The starting design is a helical minibinder of 92 residues that sits against a DUF4189 domain-containing protein from Acaryochloris. Its second helix lies along both the strands and a helix of the target, while a loop and its fourth helix extend the interface. All structures and binding outcomes described here come from computational prediction, not from measurement.

Target sequence: MFHSKISQVLIATMFSVPAVGLVGAQNALANANYGAMAYSVSTGSHGYSYDYTTPQEATNVAIRFCEKYAKTGDCKSLVVFKNGCGALARASDYSAGSGWGVDRATAESYALQSCQKYGPNCKVVSWVCTSR

Starting binder sequence: DLSDITAEELIEKLEEFKEVAEEAGNENMAHAADFAIEIVEENKDNLEEVLNRRLPGFGDERLEEMQKFAEENGLEEMADFLEEYLEFLREQ

Predicted complex (target, then binder):
Amino acid sequence: MFHSKISQVLIATMFSVPAVGLVGAQNALANANYGAMAYSVSTGSHGYSYDYTTPQEATNVAIRFCEKYAKTGDCKSLVVFKNGCGALARASDYSAGSGWGVDRATAESYALQSCQKYGPNCKVVSWVCTSR
Amino acid sequence: DLSDITAEELIEKLEEFKEVAEEAGNENMAHAADFAIEIVEENKDNLEEVLNRRLPGFGDERLEEMQKFAEENGLEEMADFLEEYLEFLREQ
């Protein structure tokens, strides 16, 4: 049977710096609220990220995961969002749409609406929500 | 309380999860496993500290969907871990 770990996280006490450890960890969690989704139109592959502190970091991670599958160099960010959910819909011809909203249902609805403008038989293929 | 799991054990279970997700055609869950694997690999020397706080890759809604997928596909060890981890995170 596995037991719980010590619940105190990253307590780093420094004499000349106030409570950086625990306060820093809590601040990082409070500020880690960006997500992104990327897509390769040539392959239909995608990637996503969430809970990053900046939109640039979220975007770069999403593209990196997309390229892990696509391996083409044509992955591009389709959506960046904060404090909510993003979704990606893909058509049978690899056209795609994306959306974001306060919850998963809203993001998926917008992604489908976006995708339907460009291609047939759109389906939501992925979604991600930030922790907040 | 969170289980005593090593980084290697967690990665092994995540790779199994990913394989099952790929066979099922569930791209969202396969990518979730890939994302989690990378986070664990980048933090294998301090996994306990990473799991004890909310860092990128450990959002509640994502973990809940992974737990449901694991339960539906007979991945009992991963499902139990995710249930325990979600309870741990909610108590933080």

On binder helix 2, N28 reaches the target's Y48, S126 and W127, H31 rests against the target's H46, Y48 and Y69, and F35 lies among its S49, Y50, Y52 and F65. From helix 4, the binder's R62 hydrogen-bonds to target Y48 and to the backbone of target W127. Around this largely aromatic surface, binder residues E27, D34, E38 and E65 form salt bridges with the target's R90, K68, R64 and R104, respectively. Each design is compared with the parent sequence, meaning the best one found up to that point.

The first design carries A24V/A30V, and against the target it is predicted to perform better than the starting sequence. Binder position 24, in helix 1, makes no lasting target contact with either side chain, and position 30, in helix 2, only grazes target Y69 before and after. The binder's H31, however, gains packing against target G47 and F65. The valines may adjust how helix 2 is seated, though neither can be credited alone. Both are carried forward.

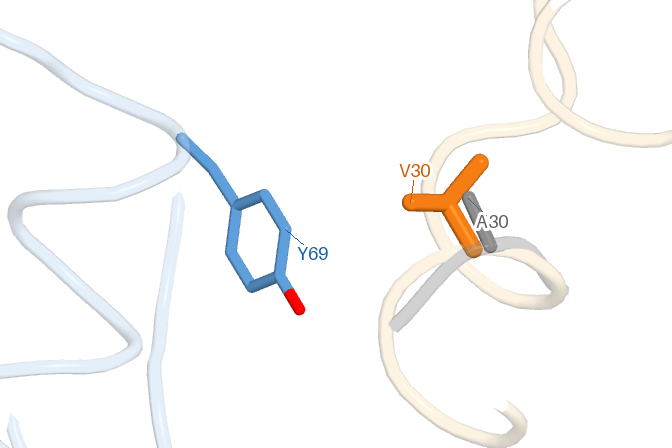
A30V is shown near target Y69, with the old side chain in gray, the new one in orange and the target in blue. Each close-up shows one of several predicted models, with close polar atoms joined by dashes; the text follows the consensus of the predictions, so the two can differ.

The N28Y/H31V change is predicted to hurt binding severely. In the parent sequence, N28 only brushes target H46, but H31 nestles among target H46, G47, Y48, F65 and Y69. The mutant cannot be placed reliably on the target. A short, branched valine may fail to replace the histidine ring, or the tyrosine may be too bulky, and the pair is dropped.

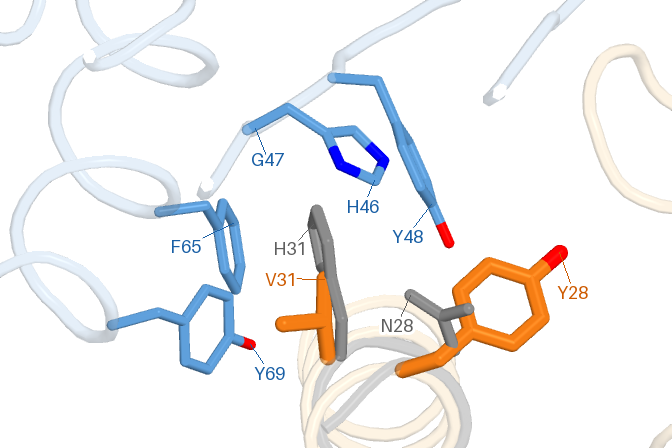
H31V and N28Y are laid onto the earlier pose, beside target H46, G47, Y48, F65 and Y69.

H31S/E61L pushes computed binding sharply downward. No dependable bound arrangement emerges. Serine is probably too small to reproduce the packing of binder H31, and leucine cannot keep the salt bridge between binder E61 and target R104. Either loss could contribute, and the parent sequence stands.

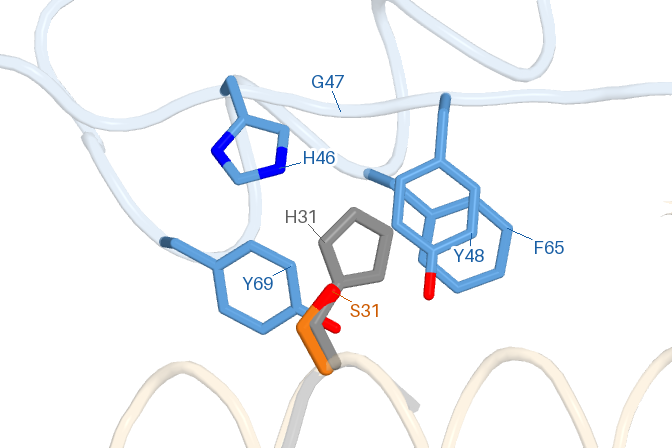
H31S is overlaid on the earlier pose, among target H46, Y48, F65 and Y69.

Against the parent sequence, A32P/R62F is expected to lose heavily on binding. Binder P32 presses on target Y48, which the alanine hardly reached, while F62 lies against target W127 in place of the arginine's hydrogen bond to that backbone. The binder also gains a salt bridge from E27 to target R90 and packing from D34 to target Y69, so the contacts do not readily explain the loss. Proline lacks an amide hydrogen and may strain helix 2, but its effect is not isolated. Neither mutation is kept.

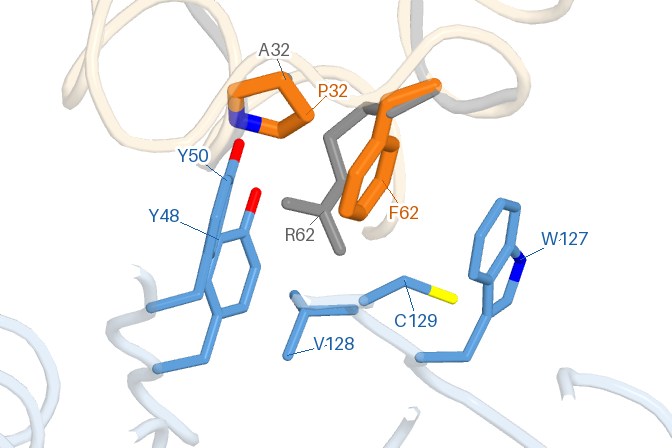
R62F and A32P appear near target Y48, Y50 and W127, with the old binder laid onto the new pose.

The E42Q/F58M form performs worse than the parent sequence in the prediction. Binder position 42 gives up a marginal contact with target Y52. In the binder's loop, F58 had rested on target Y48 and Y50, whereas methionine merely skims Y50. Lost packing between aromatic rings is a plausible cause, and the pair is set aside despite a new hydrogen bond from binder N28 to target H46.

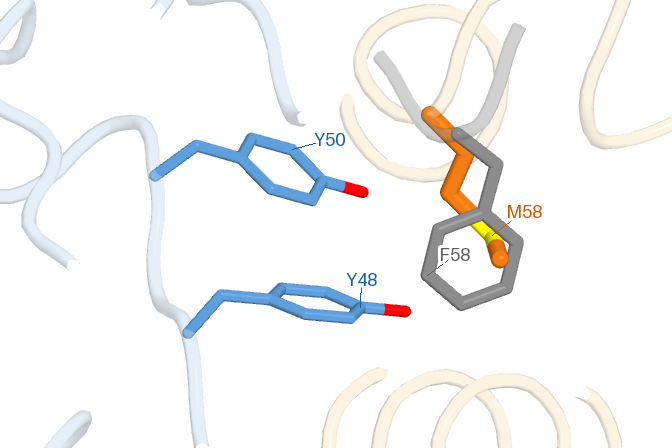
F58M is shown beside target Y48 and Y50.

The R62E mutation greatly weakens modelled binding. The arginine had donated a hydrogen bond to the backbone of target W127, and with glutamate the binder finds no convincing placement. A carboxylate cannot donate that bond and is probably costly to shield from water beside aromatic rings. The parent sequence keeps its arginine.

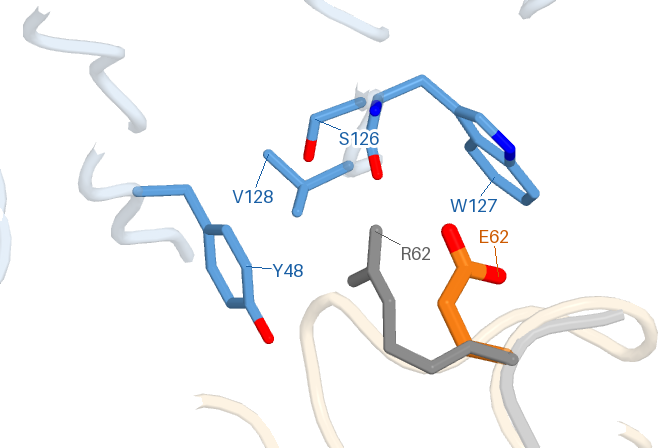
R62E is laid onto the earlier pose, near target Y48, S126, W127 and V128.

H31Y drives predicted binding steeply downward. The histidine's close fit against target H46, G47, Y48, F65 and Y69 gives way to an uncertain pose. Because this mutation comes alone, it shows that an aromatic ring is not sufficient here. The space between the target's strand and helix seems too tight for tyrosine, or may need histidine's ring nitrogens. H31 stays.

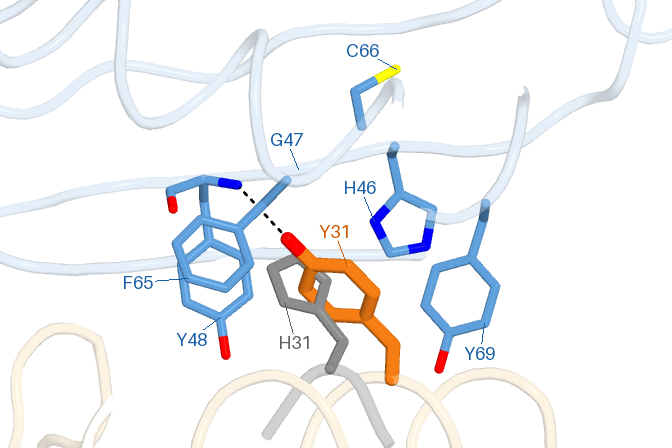
H31Y is shown among target H46, G47, Y48, F65 and Y69.

Against the parent sequence, E16R likely wins on computed binding. Neither glutamate nor arginine at this helix 1 position holds a contact with the target, so the interface offers no explanation. The charge reversal might act through the binder's own stability or overall charge. R16 joins the parent sequence.

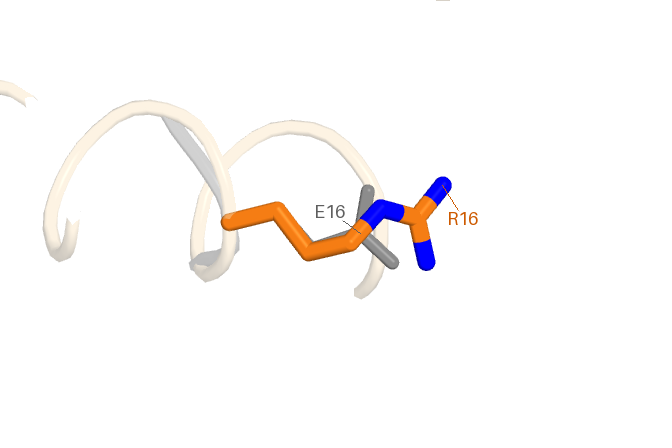
E16R is shown with the old binder laid onto the new pose and no target residue close enough to draw.

Against the target, the F35L form is predicted to perform worse than the parent sequence. Phenylalanine spans target S49, Y50, Y52 and F65, while leucine reaches only Y50 and F65. In this background the smaller side chain appears to cover the patch less well, although binder N28 gains a hydrogen bond to target Y48. F35 is retained.

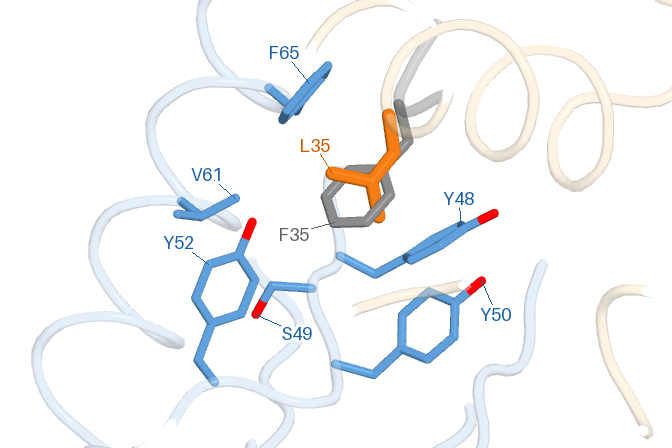
F35L is shown with target S49, Y50, Y52 and F65.

The N28Q change hurts predicted binding. In the current parent sequence, N28 makes only glancing contact with target V125. Glutamine, one methylene longer, lies against target S126 and W127, forms a backbone hydrogen bond with Y48 and bonds to the backbone of W127. These richer contacts do not account for the poorer result, and the design is not adopted.

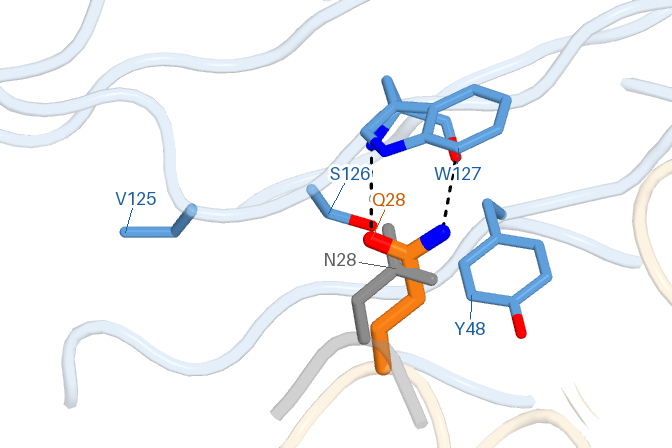
N28Q is shown beside target Y48, V125, S126 and W127.

N28Q/R62M pushes modelled binding upward. Binder Q28 makes the contacts just described and also leans on target Y48. Methionine gives up the arginine's hydrogen bond and packing at target W127 and settles against Y48 and Y50, while binder F35 gains contact with target V61. Since N28Q alone is unfavorable, R62M makes the difference in the presence of glutamine, though it is untested on its own. A flexible, nonpolar side chain plausibly suits the two tyrosines and leaves W127 more accessible to Q28. Both mutations enter the parent sequence.

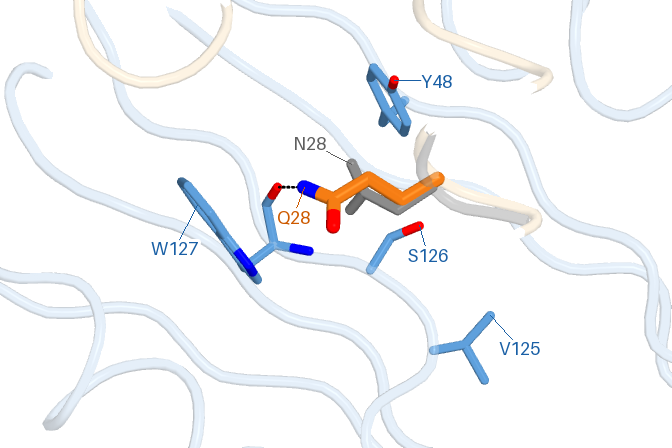
N28Q, as part of the double mutant, is shown with target Y48, V125, S126 and W127.

Against this parent sequence, Q28F is expected to lose on binding by a wide margin. Phenylalanine preserves the packing against target Y48, S126 and W127 and the backbone hydrogen bond with Y48, but the bond to the W127 backbone disappears. Binder F35 also loses touch with target V61. The site appears to want a polar partner for the strand's backbone, so Q28 remains.

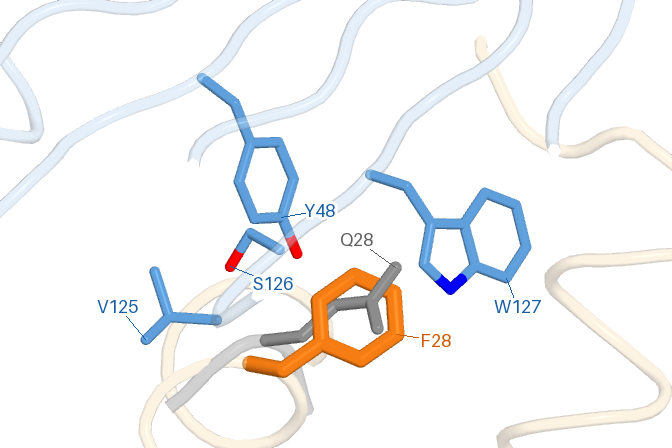
Q28F is shown next to target Y48, V125, S126 and W127.

The G59L form performs far worse than the parent sequence in the prediction. This loop glycine lightly touches target Y50, D51 and S131, and leucine keeps only the slight contact with Y50. The binder shifts, so that Q28 loses its packing and backbone hydrogen bond with target Y48 and H31 parts from target G47. Glycine probably permits a close approach or loop shape that leucine cannot, and it is kept.

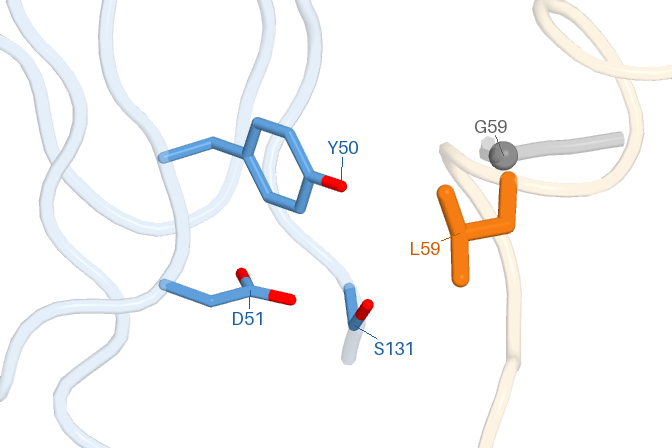
G59L is shown near target Y50, D51 and S131.

The Q28E/D80E change badly hurts computed binding. Binder position 80, in helix 5, has no persistent target contact in either form. E28 keeps most of the glutamine's contacts, adding a hydrogen bond to target S126 but no longer packing against Y48. Binder D34 trades packing for a salt bridge with target K68, and binder F35 loses target V61. A partly buried negative charge near the strand's carbonyls may be responsible, although the two mutations are not separated. Both are discarded.

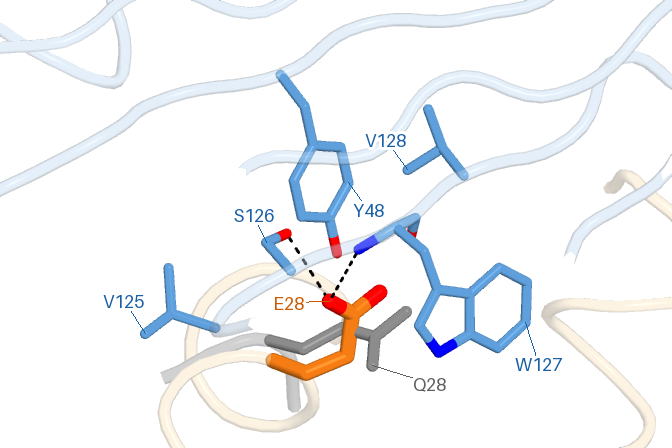
Q28E is shown with target Y48, S126, W127 and V128.

V50A leaves predicted binding essentially where it was. This position in binder helix 3 has no stable contact with the target as valine or alanine. Binder Q28 loses its packing against target Y48 at no evident cost, and the parent sequence is unchanged.

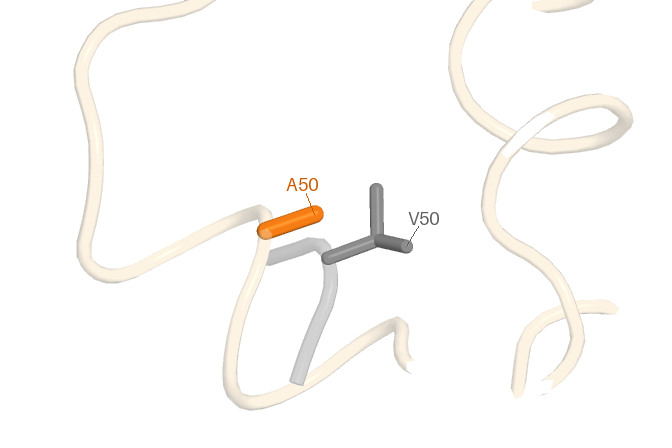
V50A is shown with no target residue near enough to be drawn.

Against the parent sequence, F35L/V50A likely ties on modelled binding. Binder F35 touches target S49, V61 and F65, whereas leucine keeps only F65. Binder A50 again makes no lasting contact, and Q28 again loses its packing against target Y48. The earlier penalty for leucine thus seems to depend on the surrounding sequence, for reasons the contacts do not reveal. The pair is not carried forward.

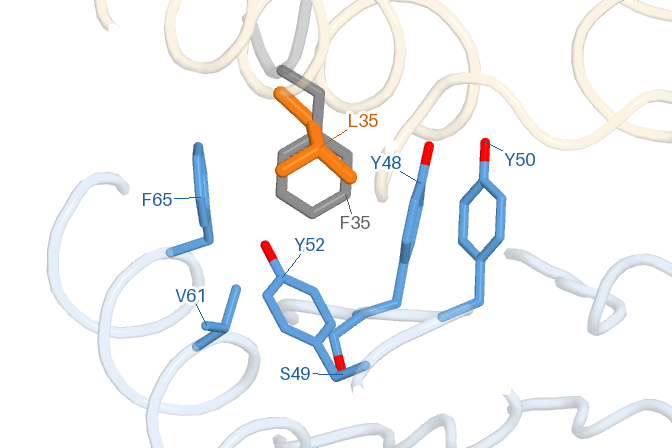
F35L is shown among target S49, Y50, V61 and F65.

The best design overall is E16R/A24V/N28Q/A30V/R62M. It is predicted to bind far better than the starting design, and its interface is modelled with confidence.

Final binder sequence: DLSDITAEELIEKLERFKEVAEEVGNEQMVHAADFAIEIVEENKDNLEEVLNRRLPGFGDEMLEEMQKFAEENGLEEMADFLEEYLEFLREQ

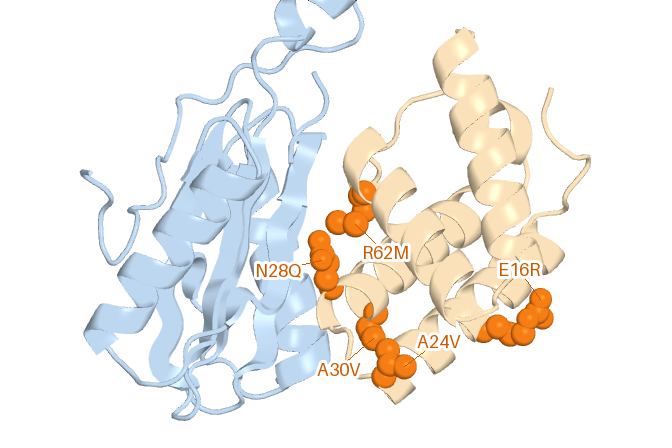
The whole final complex is shown with the target in pale blue, the binder in pale orange and the side chains that differ from the start as orange spheres.

The predictions favor a binder that covers the target's aromatic surface while hydrogen-bonding to the backbone of its strands. Histidine is preferred at binder position 31, where it fits against target G47, Y48, F65 and Y69 and bonds to the Y48 backbone. A neutral glutamine at position 28 engages target W127, and is favored together with a methionine at 62 that lies on target Y48 and Y50. Position 35 suits a large hydrophobic residue facing target F65, with phenylalanine more dependable than leucine. The binder's loop does best with glycine at 59 and probably an aromatic ring at 58. At the rim, binder E27, E38 and E65 pair with target R90, R64 and R104, though their importance is untested, and R16 and the V24/V30 pair help with little or no direct contact.

The predictions argue against replacing the binder's H31, placing glutamate at 62, phenylalanine at 28 or bulk at 59. Less certainly, because each came with a second mutation, they also disfavor tyrosine or a negative charge at 28 and proline at 32.